# Shaping a nanobody against a DUF413 protein

A tryptophan, the bulkiest of the amino acids, sits on a helix of our target, a DUF413 domain-containing protein from Oceanospirillales. The binder was a nanobody of 125 residues, with three variable loops, CDR1 to CDR3.

Target: METLVGLNKTEFFPYYDDMHFPYGFARSGYFTKRQAEILTSYGRHLRELWTEEVLPKNKVEKSFVKVCQGKAAAESEIEKTWLAYLGAVKQVTSTMYTSYWHDVDDSTTEHID

Starting nanobody: QVQLVESGGGSVQAGGSLRLSCAASGSYAFIRMFGWFRQAPGKEREGVAALNRFSRSTYYANSVKGRFTVSLDNAKNTVYLQMNSLKPEDTALYYCAAGFVAGADALDPSGYDYWGQGTQVTVSA

Predicted complex (target, then binder):
Amino acid sequence: METLVGLNKTEFFPYYDDMHFPYGFARSGYFTKRQAEILTSYGRHLRELWTEEVLPKNKVEKSFVKVCQGKAAAESEIEKTWLAYLGAVKQVTSTMYTSYWHDVDDSTTEHID
Amino acid sequence: QVQLVESGGGSVQAGGSLRLSCAASGSYAFIRMFGWFRQAPGKEREGVAALNRFSRSTYYANSVKGRFTVSLDNAKNTVYLQMNSLKPEDTALYYCAAGFVAGADALDPSGYDYWGQGTQVTVSA
Repeated sequence: METLVGLNKTEFFPYYDDMHFPYGFARSGYFTKRQAEILTSYGRHLRELWTEEVLPKNKVEKSFVKVCQGKAAAESEIEKTWLAYLGAVKQVTSTMYTSYWHDVDDSTTEHID
Repeated sequence: QVQLVESGGGSVQAGGSLRLSCAASGSYAFIRMFGWFRQAPGKEREGVAALNRFSRSTYYANSVKGRFTVSLDNAKNTVYLQMNSLKPEDTALYYCAAGFVAGADALDPSGYDYWGQGTQVTVSA
């Protein structure tokens, strides 16, 4: 089991996102093998920090939270991985949305907000 | 894909109150921030109030602090803007917005990915 410095409080269960990546992170084409390992091993804890459900307890977690808040640029492998994950989720969601709008555009405008 | 639908706009005399609603639907599981923005004719869109969906932290423009309150109803997935002590300067088209990633400034429109069509608020003297 890989342990990143300062991230010893991890969930016992692997993290998956089958809704957006039904074949897993590694086979999605969005993540390196290392990024996929980080998401699987730490993603539950990273999500809890990102949602602010838990408070950061050390320098690594505090830095991560600052990056999530847009107060610092991503520098660590963990920070870059989490931001890459959020970007991939947004891209997958946008692609599905574009397909649906093409089918619905007969009677409504794309600007129904 | 997230859709946002505003309601509750209208006309009111100065000193009155209005409550705006923004119902969110679609793939909103990763939405971190909800924001209320407004744009008066001939002016740039400006941030009014924002709420972190997870922590429920709130943010307000100085011009509305103490008068406006943003809130979230988790059961209805609806964000509200309670506007009290309204002034003619509050007249604008009000937009609801949602964002995946927080920007450095919760009231900066560039940090928001999805936008409603807007609801008009008119405050007469």

All structures and outcomes here were computed, and none came from an experiment. Numbering runs sequentially along each chain, not by an antibody scheme. Each variant was made from and compared with the parent, the best design up to that point.

## 1. F30L, F54I, A104I

These mutations put an aliphatic side chain into each loop of the starting nanobody, which had no reliable placement on the target. The prediction was that they left it binding less tightly. The variant could not be placed either, so no contacts explained the result, and the start remained the parent.

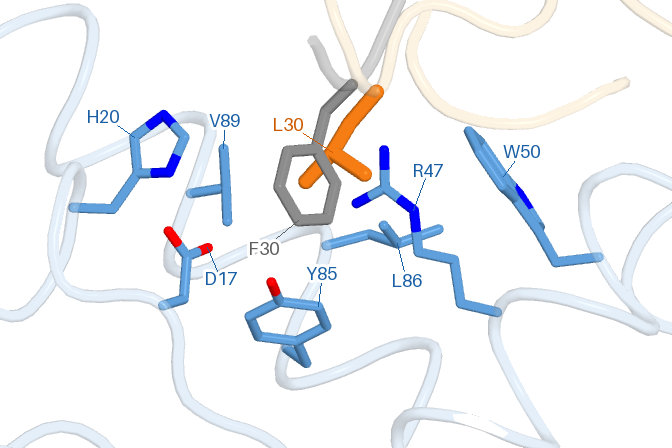
F30L near target His20, Trp50 and Tyr85, with the old side chain gray, the new one orange and target residues blue. The close-ups each come from a single predicted structure, whose polar contacts are dashed; some don't hold up in repeat predictions, and the text doesn't count them.

## 2. N52D, A104L

An acid entered CDR2 and a larger hydrophobic residue entered CDR3, again with no known contacts to start from. Predicted affinity improved greatly, and this variant became the parent.

The nanobody now had a defined pose, yet its Asp52 only grazed target Gln69, and its Leu104 only brushed target Gly70 and Ala72. Such light contacts did not explain the gain, and neither mutation could be credited alone.

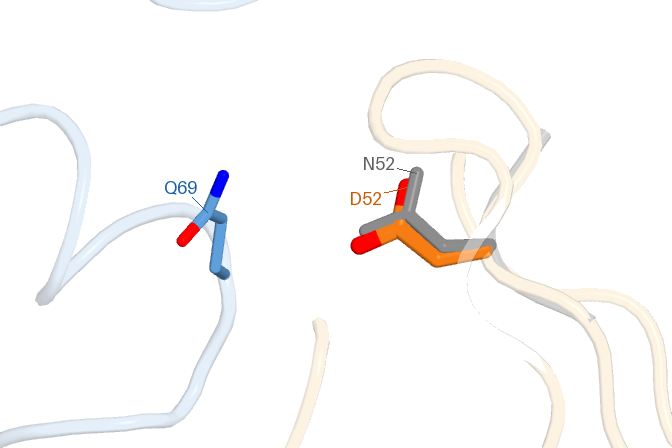
N52D beside target Gln69, with the earlier binder superimposed on the variant's pose.

## 3. R32H

Arg32 in CDR1 formed a salt bridge with target Glu52, hydrogen-bonded to the target backbone at Trp50 and Cys68, and lay against Cys68 and Gln69. After R32H, modelled binding deteriorated sharply, and arginine was kept.

No dependable pose emerged. Histidine is shorter and mostly uncharged, so it probably could not serve the acid and the backbone carbonyls at once.

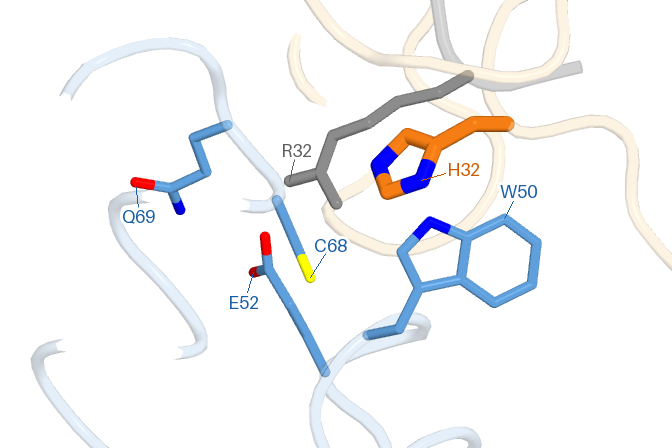
R32H among target Trp50, Glu52, Cys68 and Gln69.

## 4. F54W, A102K

Phe54 in CDR2 rested on target Trp50 and Thr51, and Ala102 in CDR3 on target Gln69. With both enlarged, computed binding went far down, and the parent stood.

The variant had no settled position. Either the larger ring or the long, charged lysine may have crowded the interface.

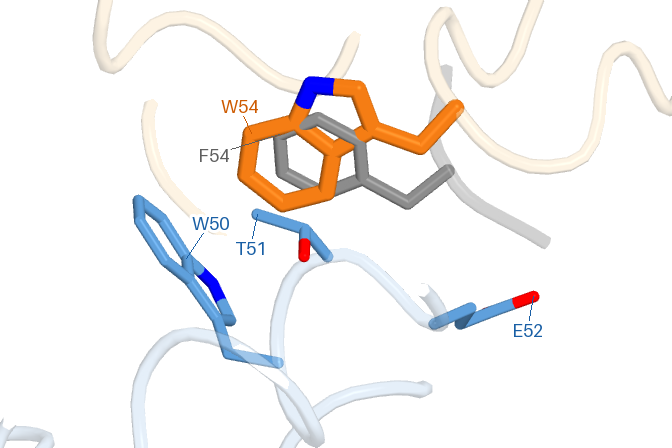
F54W next to target Trp50, Thr51 and Glu52.

## 5. F30V

Phe30 in CDR1 nestled among target His20, Arg47, Trp50, Tyr85, Leu86 and Val89. F30V was a large predicted loss for binding and was discarded.

This mutation alone made the pose uncertain. Valine is hydrophobic too, so the pocket, rich in aromatic residues, probably needed the reach and flat face of a ring.

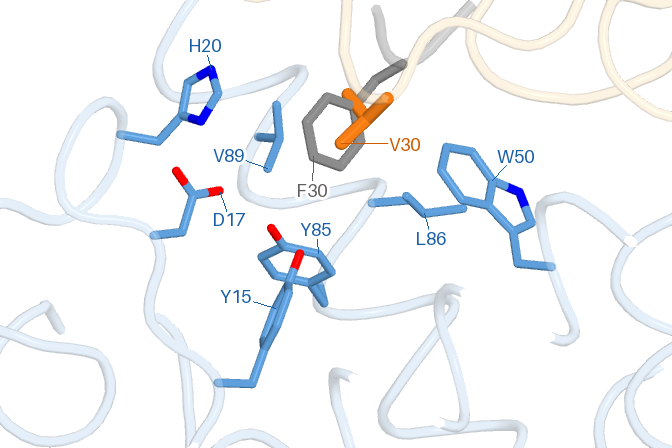
F30V amid target His20, Trp50, Tyr85, Leu86 and Val89.

## 6. S55G, S57N

In CDR2, Ser55 leaned on target Gln69, while Ser57 had no lasting partner. As a result of these mutations, much of the expected affinity was lost, so both serines stayed.

Gly55 merely skimmed target Glu52, as Asn57 did target Lys71. Lost packing or a floppier loop from the glycine could have been responsible, though the asparagine could not be excluded.

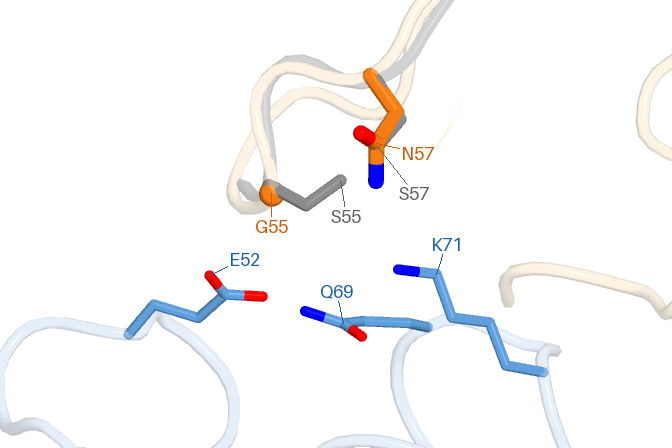
S55G and S57N with target Glu52, Gln69 and Lys71.

## 7. F30M, S55D, D113L

Here the binder exchanged the pocket ring of Phe30, the serine on target Gln69, and CDR3's Asp113, which packed and paired its charge with target Lys90. The variant was predicted to bind far less tightly and was set aside.

It could not be docked with any certainty. Removing the ring and removing the salt bridge were both plausible causes.

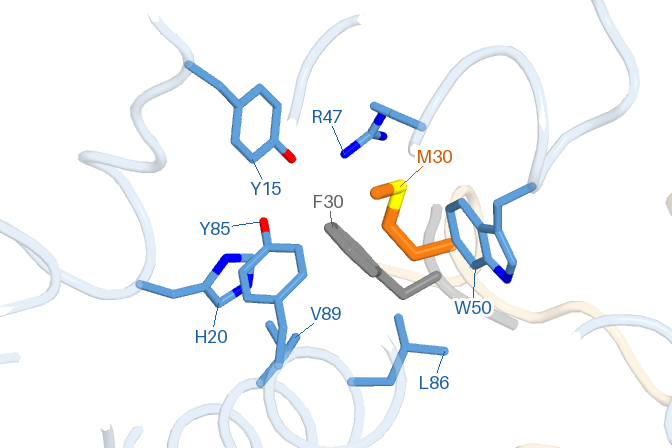
F30M overlaid on the parent's pose, near target His20, Trp50 and Tyr85.

## 8. F30L, F100V

Phe30 shared target Val89 with Phe100 of CDR3, which also covered target Lys90. With both rings replaced, computed affinity diminished, and the parent was unchanged.

A pose survived. Leu30 reached only target Trp50 and Val89, and Val100 met target Leu86 and Lys90. A partly filled pocket was a likely cause, although the two effects were not separated.

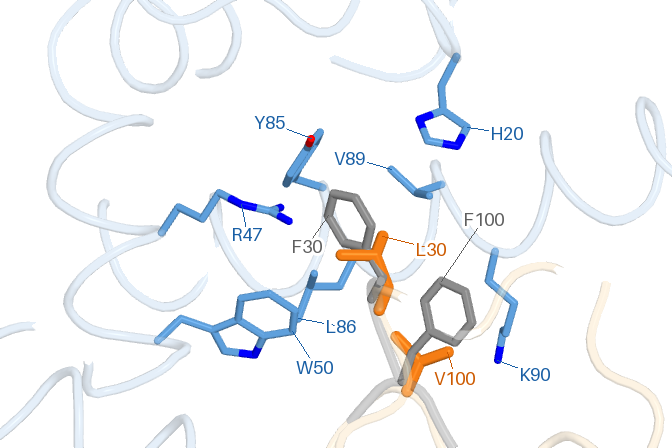
F30L and F100V facing target Trp50, Leu86, Val89 and Lys90.

## 9. F30P

Proline alone replaced the binder's Phe30, the ring seated against target Trp50, Tyr85 and their neighbours. Predicted binding deteriorated severely, and phenylalanine stayed.

No clear binding mode remained. Like valine, proline was probably too small for the pocket, and its constrained backbone may also have bent CDR1.

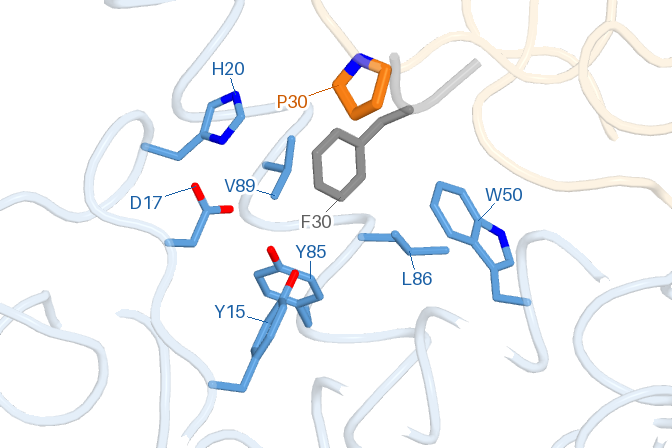
F30P with target His20, Trp50, Tyr85 and Val89.

## 10. A29E, V101I

Ala29 in CDR1 lightly touched target Arg47 and Trp50, and Val101 in CDR3 sat on target Leu86. Modelled binding went up, and both mutations were carried forward.

Ile101 spanned target Leu83 and Leu86, whereas Glu29 only brushed target Trp50. Wider hydrophobic coverage of the helix was a reasonable explanation, but a contribution from the new charge remained possible.

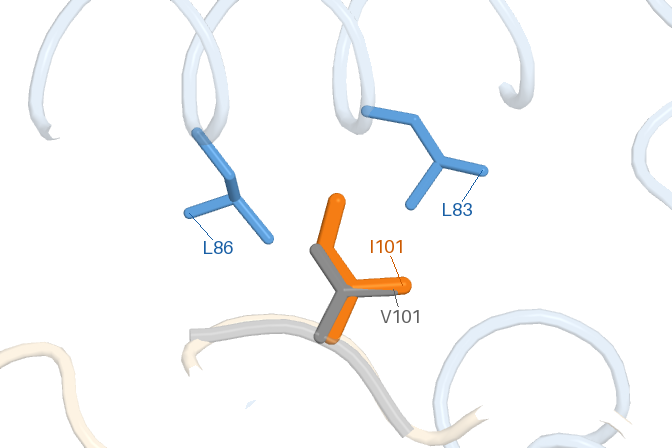
V101I against target Leu83 and Leu86.

## 11. A106H

Ala106 in CDR3 had no persistent contact with the target. A106H was a predicted gain for binding and gave the next parent.

His106 hydrogen-bonded to the backbone of target Gln69, which alanine's methyl group cannot do. That bond probably accounted for the gain, which came even though binder Asp52 now lay near the like charge of target Glu52.

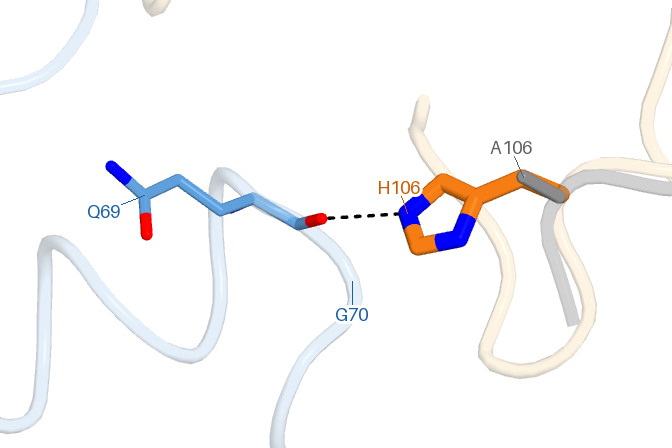
A106H beside target Gln69 and Gly70.

## 12. R32W, H106L

Binder Arg32 held target Glu52 and the backbone of Trp50 and Cys68, while binder His106 held the backbone of target Gln69. With both made hydrophobic, a great deal of computed affinity was lost, and neither mutation was kept.

The pose became unreliable. The new side chains presumably could not reproduce those polar bonds, in keeping with R32H.

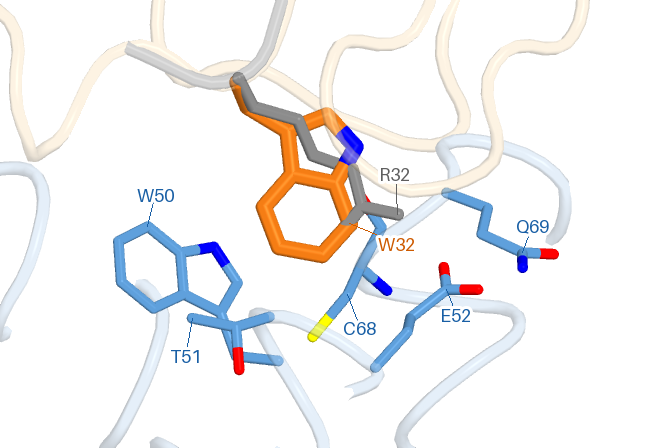
R32W overlaid on the parent's pose, among target Trp50, Glu52, Cys68 and Gln69.

## 13. S55N, A102V

In this parent, Ser55 just reached target Glu52 and Gln69, and Ala102 rested on Gln69. The mutations were expected to leave the nanobody binding less tightly and were dropped.

Asn55 gained a hydrogen bond to target Glu52, and Val102 touched target Gln69 and Gly70. Elsewhere, however, binder Arg32 let go of target Cys68, and binder Ile101 of target Leu83. The added bulk may have shifted the loops, making local contacts at the expense of others.

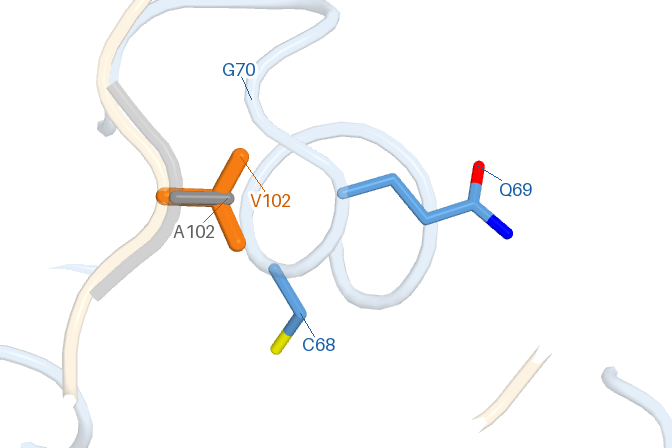
A102V near target Cys68, Gln69 and Gly70.

## 14. H106L, D113F

In CDR3, His106 bonded to the backbone of target Gln69, and Asp113 formed the salt bridge with target Lys90. Predicted affinity fell far below that of the parent, which was retained.

Leu106 scarcely met Gln69, Phe113 lay on Lys90 without balancing its charge, and binder Ala102 came away from Gln69. Hydrophobic contact was apparently a poor substitute for this pair of polar interactions.

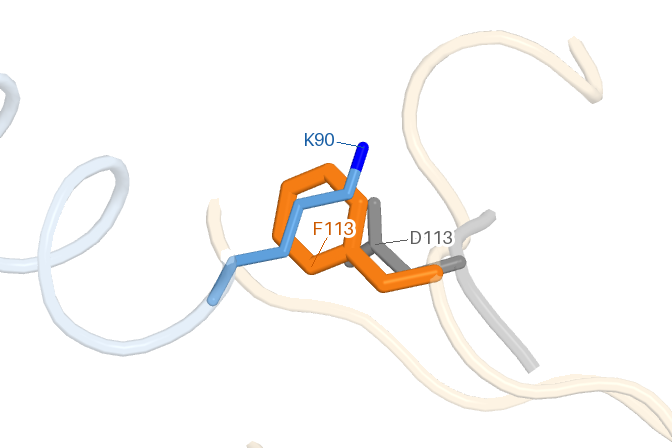
D113F alongside target Lys90.

## 15. F30W, Y59D, A102Q

Binder Phe30 filled its pocket, Tyr59 in CDR2 grazed target Lys71, and Ala102 sat on target Gln69. After these mutations, computed binding deteriorated greatly, and the variant was abandoned.

Trp30 still occupied the pocket, Gln102 met target Gln69 and Gly70, and Asp59 had no stable partner. Binder Leu104 gained target Lys71, while Ile101 lost target Leu83, as in variant 13. The contacts did not explain so large a fall, though every variant that enlarged Ala102 had fared worse.

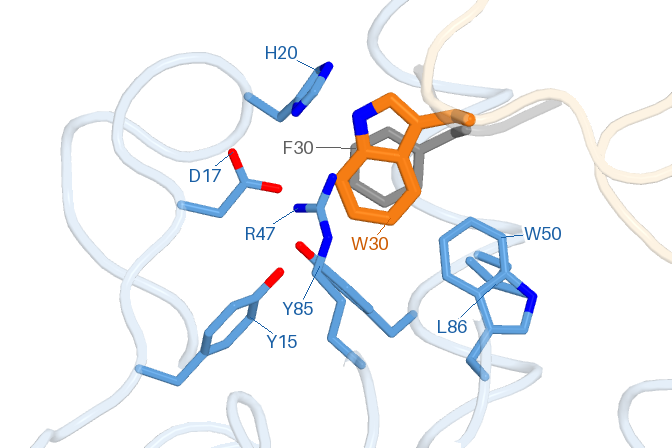
F30W surrounded by target His20, Arg47, Trp50, Tyr85 and Leu86.

## 16. E29D, F30Y, G103Y

Binder Glu29 by now formed a salt bridge with target Arg47, next to Phe30 in the pocket, and Gly103 in CDR3 skimmed target Gly70. Predicted binding stayed about level, so the parent was not replaced.

Tyr30 kept the ring packing and added hydrogen bonds to target Asp17, Arg47 and Tyr85. The shorter Asp29 lost the salt bridge, Tyr103 still only skimmed Gly70, and binder Leu104 met target Lys71. Gains and losses may have cancelled.

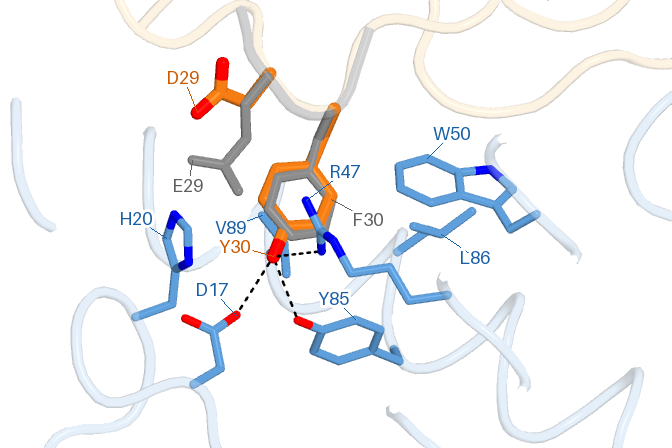
F30Y and E29D with target Asp17, Arg47, Trp50 and Tyr85.

## 17. G111S

Gly111 in CDR3 made no regular contact with the target. G111S was essentially neutral for modelled binding and was not adopted.

Serine found no partner either, so this position probably lay outside the interface.

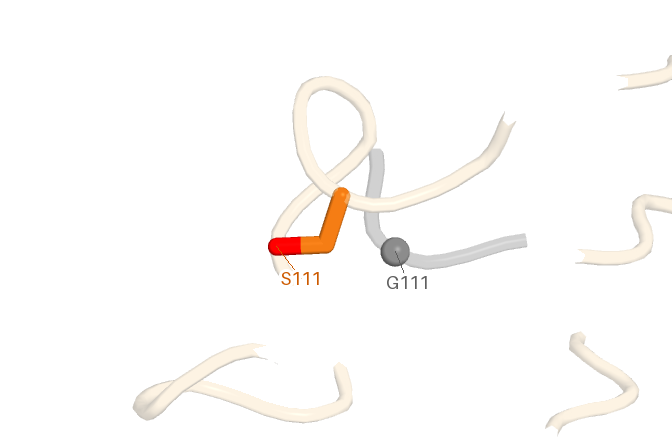
G111S, with no target residue near enough to draw.

## 18. F54N, S57D, G99V

Binder Phe54 lay on target Trp50 and Thr51, while Ser57 and CDR3's Gly99 had no consistent contacts. As a result of these mutations, predicted affinity was gained, and the variant became the parent.

Asn54 hydrogen-bonded to the backbone of target Trp50 and still touched Thr51, Asp57 formed a salt bridge with target Lys71, and Val99 stayed off the target. Binder Gln1 and Ser27 engaged target Thr93 and Phe30 regained target Arg47, although Arg32 lost its hydrogen bond to target Cys68. Better polar matching in CDR2 probably helped, but no mutation was tested alone.

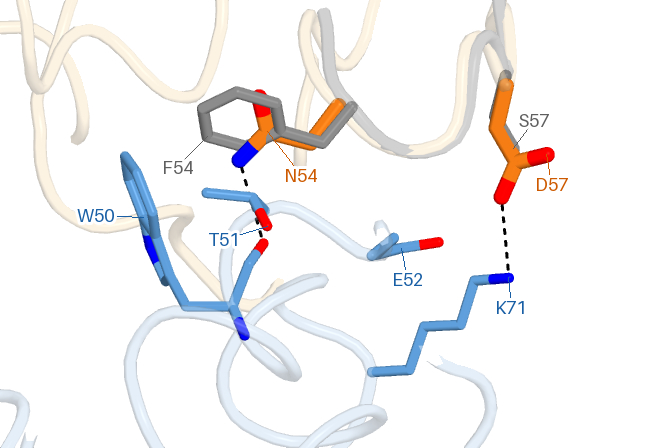
F54N and S57D facing target Trp50, Thr51, Glu52 and Lys71.

## 19. F30L, R32W, Y114L

Binder Phe30 occupied the pocket, Arg32 tied together target Trp50, Glu52, Cys68 and Gln69, and Tyr114 in CDR3 brushed target Lys90 and Thr93. The mutations were predicted to leave the nanobody binding much less tightly and were rejected.

No trustworthy pose was found, probably because both CDR1 anchors had gone.

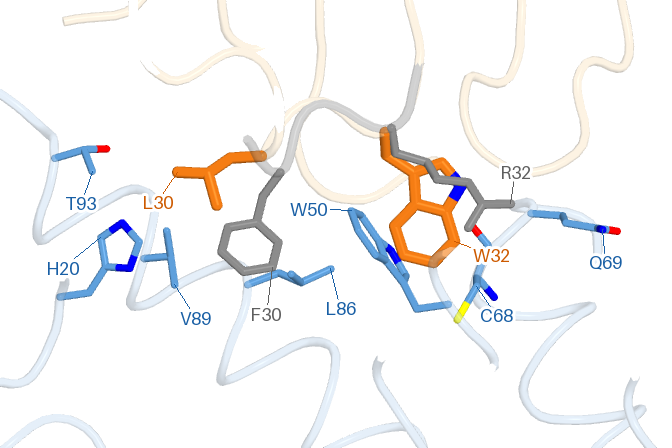
F30L and R32W overlaid on the parent's pose, near target His20, Trp50, Cys68 and Gln69.

## What this target wants from a binder

The best design was variant 18, with far stronger predicted binding than the start. It carried N52D, A104L, A29E, V101I, A106H, F54N, S57D and G99V.

Final nanobody: QVQLVESGGGSVQAGGSLRLSCAASGSYEFIRMFGWFRQAPGKEREGVAALDRNSRDTYYANSVKGRFTVSLDNAKNTVYLQMNSLKPEDTALYYCAAVFIAGLDHLDPSGYDYWGQGTQVTVSA

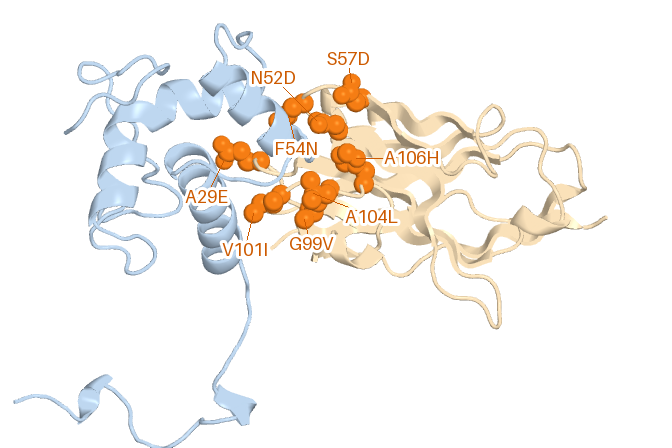
The whole final complex, with the target pale blue, the binder pale orange and side chains that differ from the start as orange spheres.

Above all, the predictions favored two anchors in CDR1. Binder position 30 called for a phenyl ring in the pocket around target Trp50 and Tyr85, with tyrosine tolerated in one combination. Position 32 called for arginine, reaching both target Glu52 and the nearby backbone.

In CDR3, they favored hydrophobic Phe100 and Ile101 along the target helix from Leu83 to Lys90, and His106 bonding to the backbone of target Gln69. The best design also set Asn54 against the backbone of target Trp50, and acids at binder positions 29, 57 and 113 opposite target Arg47, Lys71 and Lys90. Of these, only His106 was tested alone. Binder Asp52 and Leu104 were worth keeping as a pair, since the defined pose arrived with them.

The predictions argued against small or aliphatic residues at binder position 30, against replacing Arg32, and against swapping the polar contacts of CDR3 for hydrophobic ones. More tentatively, since they were only changed alongside other residues, Ser55 and Ala102 were best left as they were.